User: The target is an Ecp2 effector protein domain-containing protein from Puccinia, possibly just one domain of it.

Target sequence: MFLRSVYLAIALLAFASTPSNADSPSSPEDLEELPTTLSLTSAMQDPSMHLVKDYILGDPAAQQKTYVKVFQSNTKPSGSTLAKRDSSPPTTPLNGGKHIDLTPAPCTSKACYPGSFAGPHKTDCDVIVAAQFNSTGLLTAFPGTWVFVHSGTCVVVFQHPVGKPEYNYILDYKWSSLGNIMLELMKKCMSKPSAQSIGGACKIKRYQEFKFQNVLISLQRYIDPTQ

Starting minibinder: MTEEEFTKHFMGFYYELFVAAFQYKRRKHPNYSNKEIFELAKEMFWEDNYDEDDPDDLIELLKKFLELIDENYDEFIEKMKSLQ

Computed backbone of the complex, before any changes:
Amino acid sequence: MFLRSVYLAIALLAFASTPSNADSPSSPEDLEELPTTLSLTSAMQDPSMHLVKDYILGDPAAQQKTYVKVFQSNTKPSGSTLAKRDSSPPTTPLNGGKHIDLTPAPCTSKACYPGSFAGPHKTDCDVIVAAQFNSTGLLTAFPGTWVFVHSGTCVVVFQHPVGKPEYNYILDYKWSSLGNIMLELMKKCMSKPSAQSIGGACKIKRYQEFKFQNVLISLQRYIDPTQ
Amino acid sequence: MTEEEFTKHFMGFYYELFVAAFQYKRRKHPNYSNKEIFELAKEMFWEDNYDEDDPDDLIELLKKFLELIDENYDEFIEKMKSLQ
Repeated sequence: MFLRSVYLAIALLAFASTPSNADSPSSPEDLEELPTTLSLTSAMQDPSMHLVKDYILGDPAAQQKTYVKVFQSNTKPSGSTLAKRDSSPPTTPLNGGKHIDLTPAPCTSKACYPGSFAGPHKTDCDVIVAAQFNSTGLLTAFPGTWVFVHSGTCVVVFQHPVGKPEYNYILDYKWSSLGNIMLELMKKCMSKPSAQSIGGACKIKRYQEFKFQNVLISLQRYIDPTQ
Repeated sequence: MTEEEFTKHFMGFYYELFVAAFQYKRRKHPNYSNKEIFELAKEMFWEDNYDEDDPDDLIELLKKFLELIDENYDEFIEKMKSLQ
């Protein structure tokens, strides 16, 4: 009879749910997938990306150096492949190149990468943080830009992919502010036993009157393939 | 970095962020009093930075900063006048 079947089905669903831990919920944000981000290795091998800057951040005489690699997406196949315009980014700023100074916008929704991969070494990350705090300048990210700051096994990435036209600002962000966000991610995602929660990401969804799309900061592991 | 160095660093970072929030709210509400702007800036600062899933000691630093800036309201307002 339906009343007995409904009651029995409810009990069976509750019993079946117990082994799965599906009812061990977190906030709705914990149900979201981690932000998708591009790794430095993938950017170097991706034919739809091109390197636009490669330089040392901080002291070029330091025993362990911090490197900045800036990549831009170049997925403009039509009309742009005539003579291969390598200096032209595939994206154009929406408002005629309006710059938004994001400094010192916070980065929210911090989430740690799950899994069994080894994380970056903290000592390598500390080198990056020091270089960022000792630098007085800023990064600039056009739409379609990934800024990789790396040393040894550690990478912090500022990403600004092409979004809807209303989100395609040119973004400026101080190195010291990126260093602060990096410290927050290290505090949340690298203070636990290493194999389960190593590195992480957060979002800059809005700052003041401005809204952004897929602007992310991530802390990742990097293994230099030449080593 | 020691916990004391970390704390001191983040108080400076939070101060920079709070100044930006205050200046933004003042631009958006030119006829509001300094106290009204300050309360709006505190609300914005909390909304922009609070994450219940953050480590407890980061959340406590955020709360501590808001307590300190509130206790030093007059000094803060004098600083904001000097920056105009």

Model: Every structure and outcome here comes from computational prediction, with nothing measured in an assay.

User: Relative to the starting design, would Phe13 to Trp be expected to raise or lower binding?

Model: Raise it, most likely. Phe13, in the binder's first helix, rests against the target's Asn180 and Ile181. Trp keeps both, reaches Glu184 and hydrogen-bonds to the backbone of Pro104, while a shift in pose brings binder Leu17 against Ala105. The larger ring, with its NH donor, probably helps by spanning the target's helix and loop. This variant becomes the current lead.

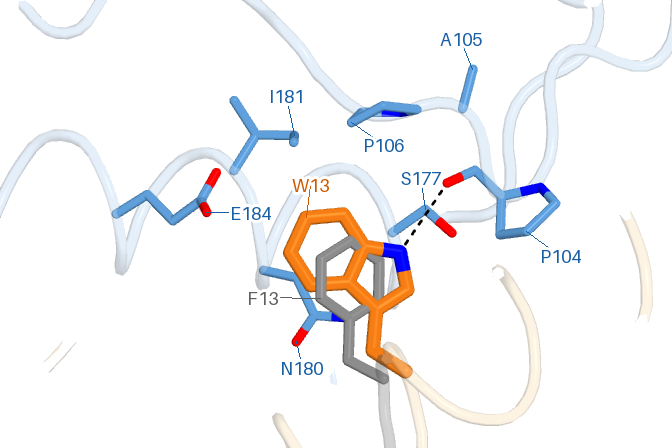
Phe13 to Trp near target Pro104, Asn180, Ile181 and Glu184, with the old side chain gray, the new one orange and target residues blue. These views use one predicted model apiece and draw its polar contacts as dashes; the description keeps to bonds found in a majority of the models.

User: Would Leu17 to Gln together with Asp56 to Glu make the binder worse or better?

Model: Better, by prediction. In the first helix, Leu17 touches the target's Pro104 and Ala105, whereas Gln touches Pro104 and Pro106. Position 56, in the third helix, has no lasting contact either way. Binder Trp13 trades Glu184 for packing against Pro104 and Ser177, and binder Asp48 meets Pro106. A closer fit along the proline-rich loop may be responsible, but neither substitution can be credited alone. Both are carried forward.

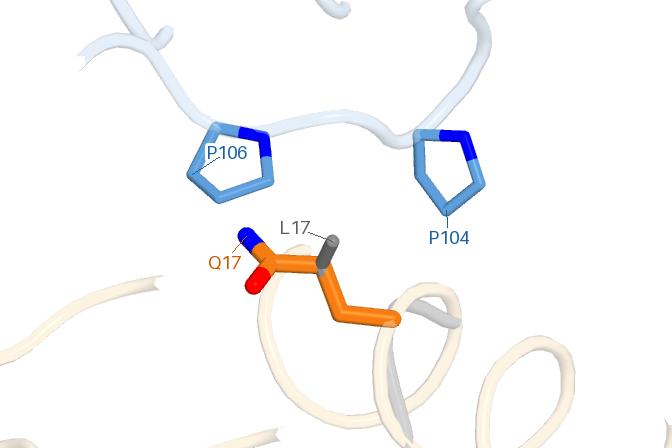
Leu17 to Gln beside target Pro104 and Pro106, with the old binder overlaid on the new pose.

User: How does Leu66 to Lys affect predicted affinity?

Model: It has no discernible effect in the model. The pose moves, but neither side chain at this third-helix position holds a contact with the target, which may be why a charge is tolerated. Leu66 stays.

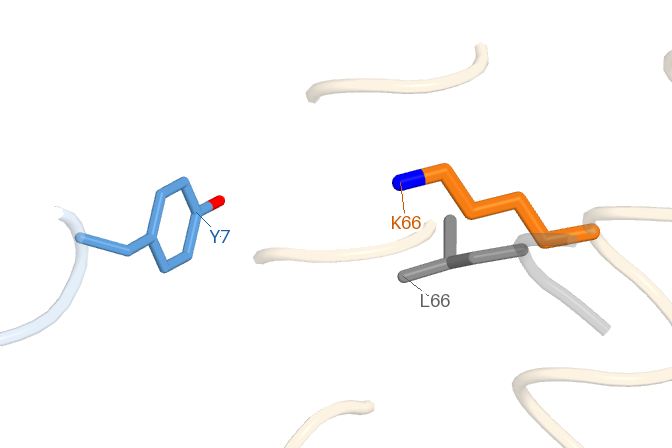
Leu66 to Lys, shown with target Tyr7.

User: Would Glu43 to Asp be expected to raise or lower binding?

Model: Neither; binding is predicted to be unchanged. Glu43, in the second helix, lies against the target's Ile10, and the shorter Asp loses that contact. It seems to contribute little, and the current lead keeps Glu43.

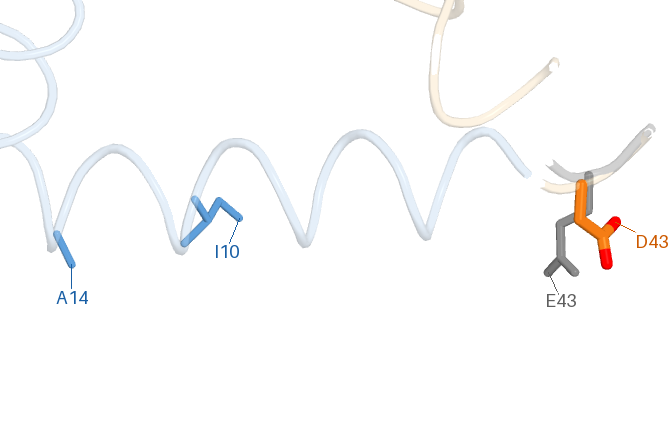
Glu43 to Asp near target Ile10 and Ala14.

User: Would Glu47 to Ala make the binder worse or better?

Model: Neither, in the prediction. This second-helix position has no consistent target contact with either residue. The pose adjusts and binder Asp51 gains a salt bridge to the target's Lys188, but that brings no evident benefit, so Glu47 remains.

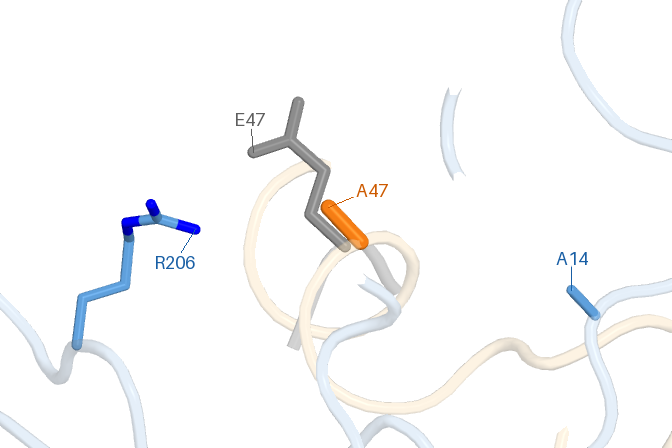
Glu47 to Ala, shown with target Ala14 and Arg206.

User: What does Phe10 to Met do to computed affinity?

Model: Predicted affinity increases. Phe10, in the first helix, sits against Leu183 and Glu184 on the target's helix. Met keeps those and adds Asn180, and in the shifted pose binder His9 reaches Leu183. Replacing the bulky phenyl ring may let the two helices settle together more comfortably. Met10 joins the current lead.

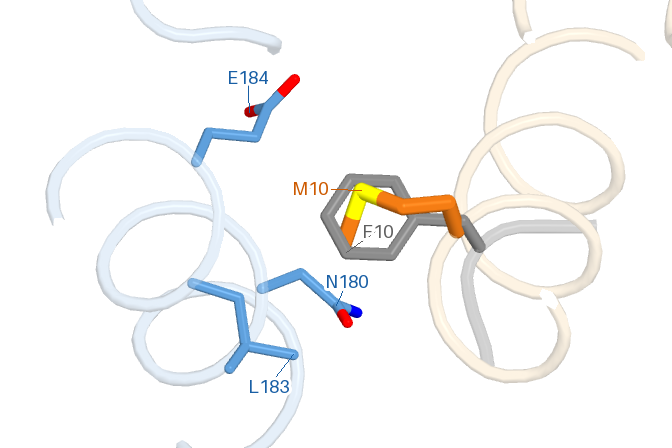
Phe10 to Met against target Asn180, Leu183 and Glu184.

User: Would His9 to Met be expected to raise or lower binding?

Model: It would likely do neither. Despite some movement in the pose, Met covers the same hydrophobic target residues as His, Phe133 and Leu183. A greasier side chain at this first-helix position apparently adds nothing, and His9 is retained.

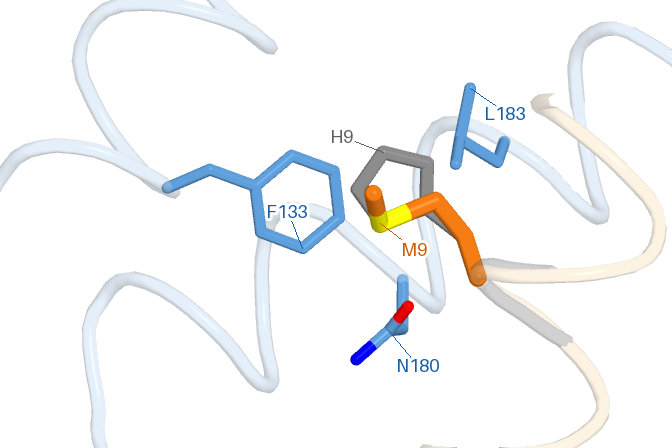
His9 to Met near target Phe133 and Leu183, with the old binder overlaid on the new pose.

User: Is the binder worse or better with Asp48 to Tyr?

Model: It is predicted to be about the same. From the second helix, Asp48 touches the target's Pro106. Tyr does too, and also packs against Tyr207 and hydrogen-bonds to the backbone of Gln208. The contacts don't explain why that extra reach goes unrewarded. Asp48 stays.

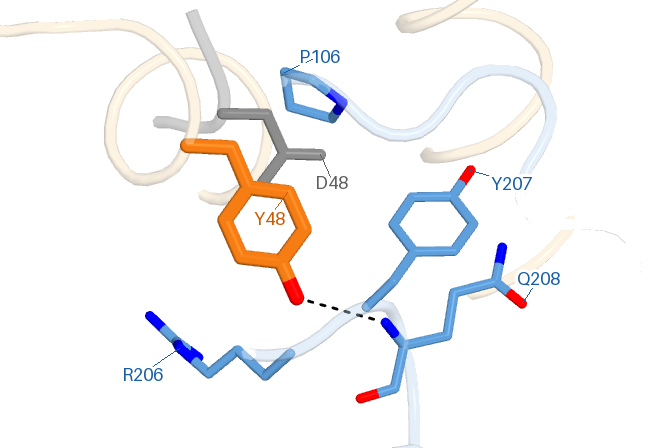
Asp48 to Tyr among target Pro106, Tyr207 and Gln208.

User: What is the effect of His9 to Ser on modelled affinity?

Model: None is discernible in the prediction. The pose shifts, and the small Ser keeps the target's Phe133 but no longer reaches Leu183. With His, Met and Ser all faring alike, position 9 appears to ask little of its side chain. The current lead keeps His.

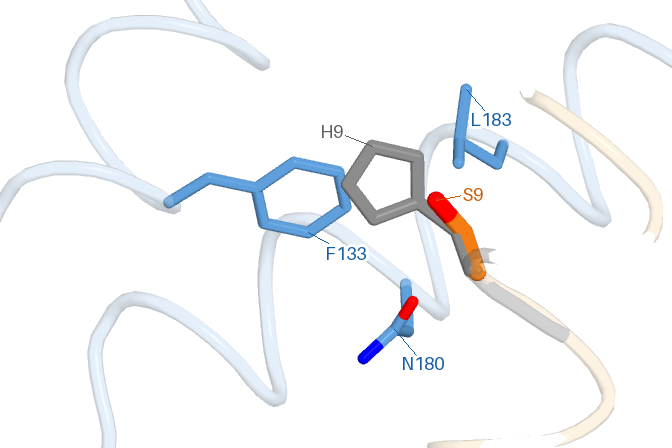
His9 to Ser near target Phe133 and Leu183.

User: Is Leu58 to Tyr predicted to raise or lower binding?

Model: Lower it, most likely. Leu58, in the third helix, packs against the target's Lys187. Tyr gives that up and only grazes Lys110 and Glu184, and as the pose changes binder Pro55 also loses Lys187. Lysine's long hydrocarbon stem is a good partner for leucine, and the larger, rigid ring probably disrupts that fit. Leu58 is kept.

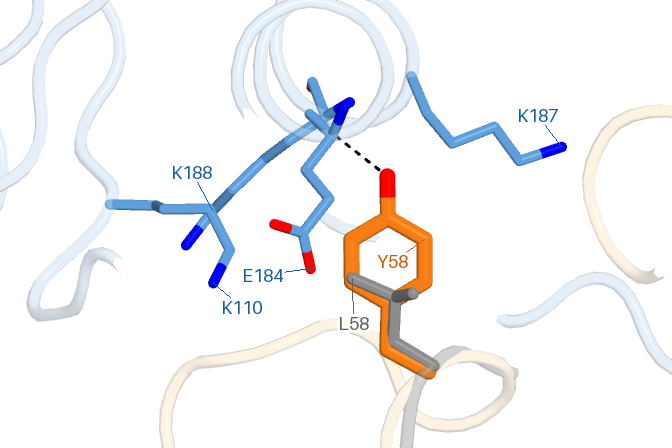
Leu58 to Tyr near target Lys110, Glu184 and Lys187, with the old binder overlaid on the new pose.

User: Would Asp57 to Glu make the binder worse or better?

Model: Neither, as modelled. Asp57, also in the third helix, forms a salt bridge with the target's Lys187. In a shifted pose, the longer Glu preserves the bridge and adds packing against that lysine, to no apparent advantage. Asp57 remains.

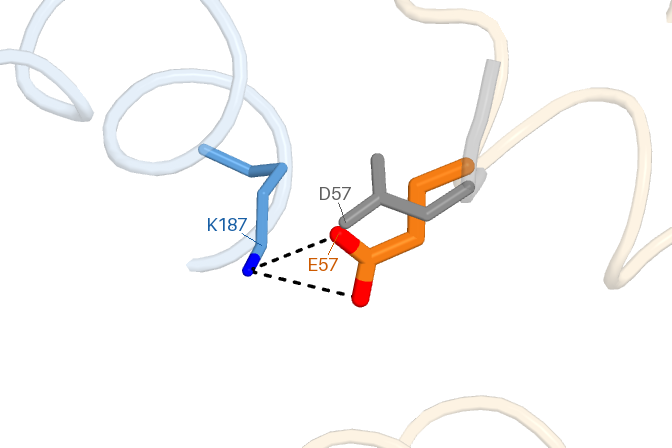
Asp57 to Glu beside target Lys187.

User: How does Met10 to Ile affect predicted affinity?

Model: Computed affinity is essentially unchanged. The pose moves, and the shorter, branched Ile only brushes the target's Asn180, Leu183 and Glu184, where Met packs against them. This suggests the earlier gain owes more to removing Phe than to Met's particular contacts. Met10 stays.

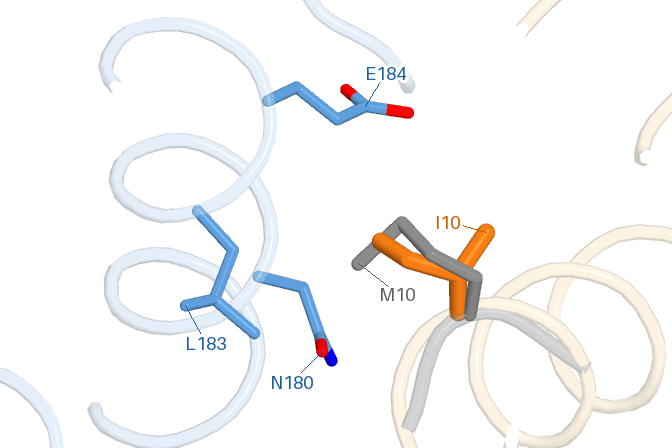
Met10 to Ile near target Asn180, Leu183 and Glu184, with the old binder overlaid on the new pose.

User: Would Asn49 to Ile be expected to raise or lower binding?

Model: Neither, most likely. Both residues meet the target's Pro106 from the second helix. As the pose rearranges, binder Trp13 gains a hydrogen bond to Glu184, and Gln17 one to the backbone of Pro104. However, Trp13 loses Ala105, and Gln17 and Asp48 both lose Pro106. These changes may cancel out, and Asn49 is retained.

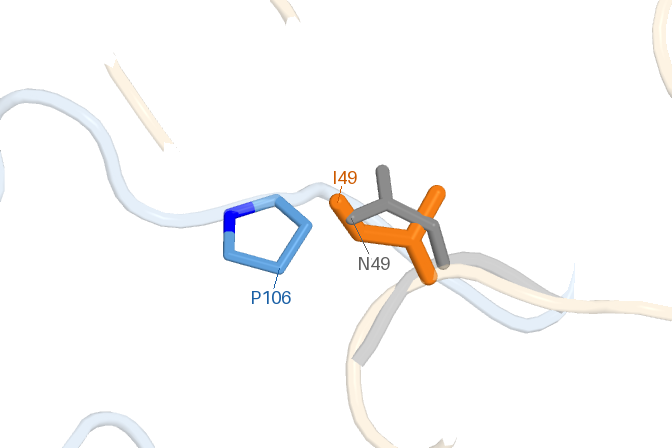
Asn49 to Ile beside target Pro106, with the old binder overlaid on the new pose.

User: Does Met10 to His make the binder worse or better?

Model: The prediction is neither. His packs against the target's Asn180 and Glu184 and hydrogen-bonds to both, but loses Leu183, as does binder His9. In the altered pose, binder Met1 reaches Phe133, while Trp13 exchanges its packing against Pro104 and Ala105 for Pro106 and a hydrogen bond to the Pro104 backbone. Position 10 seems to accept polar and nonpolar residues smaller than Phe. The current lead keeps Met.

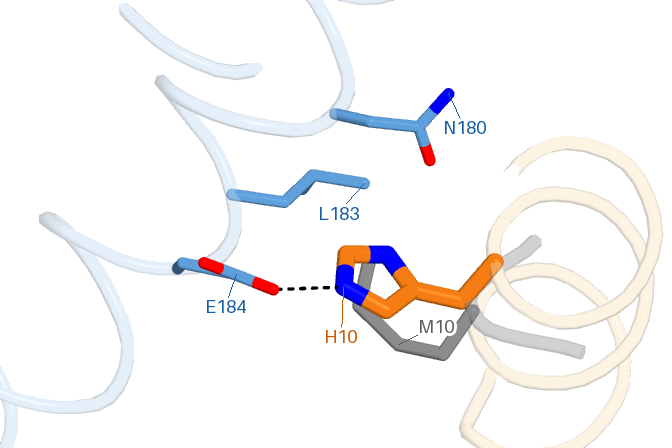
Met10 to His against target Asn180, Leu183 and Glu184.

User: What does Asp57 to Ser do to computed affinity?

Model: It makes no discernible difference in the prediction. Ser gives up the salt bridge to the target's Lys187 and hydrogen-bonds to its Asp23 instead. The pose shifts, binder Pro55 loses Lys187, and binder Asp53 comes near the like-charged target Asp30. The contacts don't show why this costs so little, but the bridge appears dispensable. Asp57 stays.

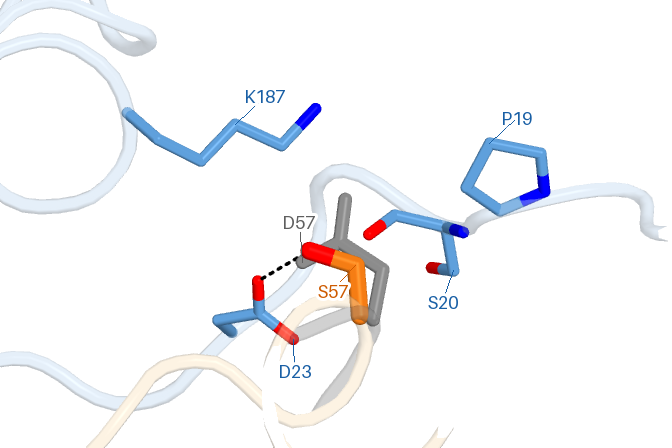
Asp57 to Ser with target Asp23 and Lys187, the old binder overlaid on the new pose.

User: Would Asp53 to Glu be expected to raise or lower binding?

Model: It is predicted to leave binding unchanged. This binder loop residue hydrogen-bonds to the target's Lys188 through its backbone, and the bond survives the substitution and a shift in pose. That is probably why side-chain length matters little. Asp53 remains.

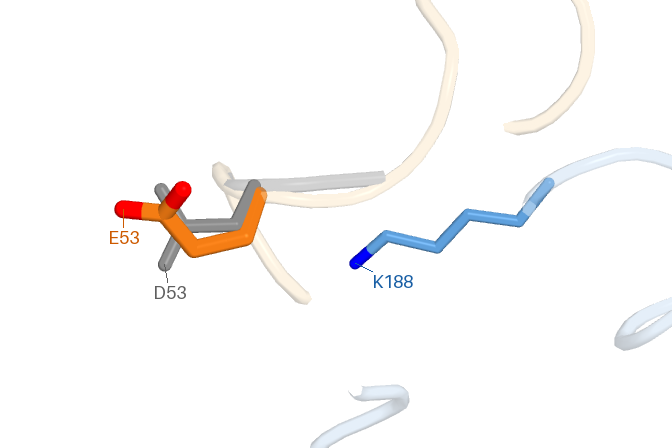
Asp53 to Glu beside target Lys188, with the old binder overlaid on the new pose.

User: Would Arg27 to Gln make the binder worse or better?

Model: Neither is expected. Arg27, in the first helix, only skims the target's Gln208, and Gln has no stable contact in the shifted pose. There seems to be little to lose here, and Arg27 is kept.

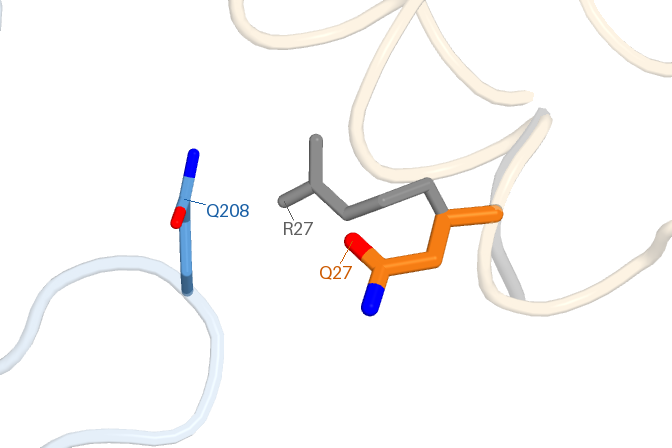
Arg27 to Gln near target Gln208.

User: Which design comes out best overall?

Model: The one combining Phe10 to Met, Phe13 to Trp, Leu17 to Gln and Asp56 to Glu. It is predicted to bind far better than the start, with a confidently modelled interface.

Its sequence is: MTEEEFTKHMMGWYYEQFVAAFQYKRRKHPNYSNKEIFELAKEMFWEDNYDEDDPEDLIELLKKFLELIDENYDEFIEKMKSLQ

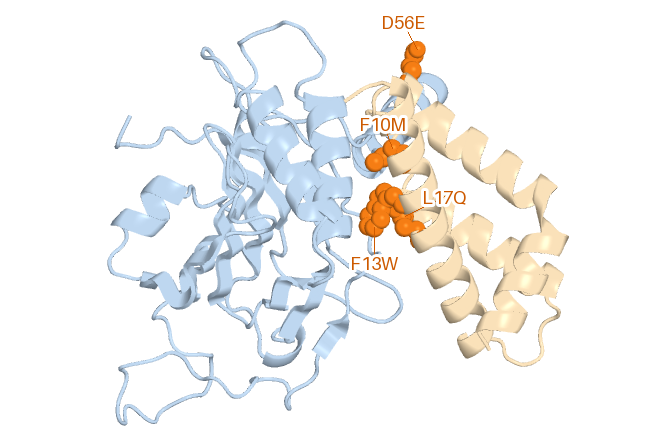
The final complex, with the target pale blue, the binder pale orange and side chains that differ from the start as orange spheres.

User: What does this target want from a binder?

Model: The predictions favor a first helix that links the target's Pro104 to Pro106 loop with its helix around Asn180. At binder position 13 they favor Trp, whose broad ring touches both, and at position 10 something less bulky than Phe, with Met, Ile and His faring alike. Gln17 fits along the prolines, though its benefit is seen only together with Glu56. Binder Glu16 pairs with the target's Lys174, and Tyr24 and Met44 rest against Gln208, but none of these is varied.

Near the target's lysines, the favored design uses nonpolar Pro55 and Leu58 against Lys187, with acidic Asp54 bridging to Lys110 and Lys188. Tyr at 58 is the substitution to avoid, and a bulky ring there probably fits poorly. Positions 9 and 57 are tolerant, and extra hydrogen bonds or salt bridges, such as those from Tyr48 or Asp51, do not by themselves promise stronger predicted binding.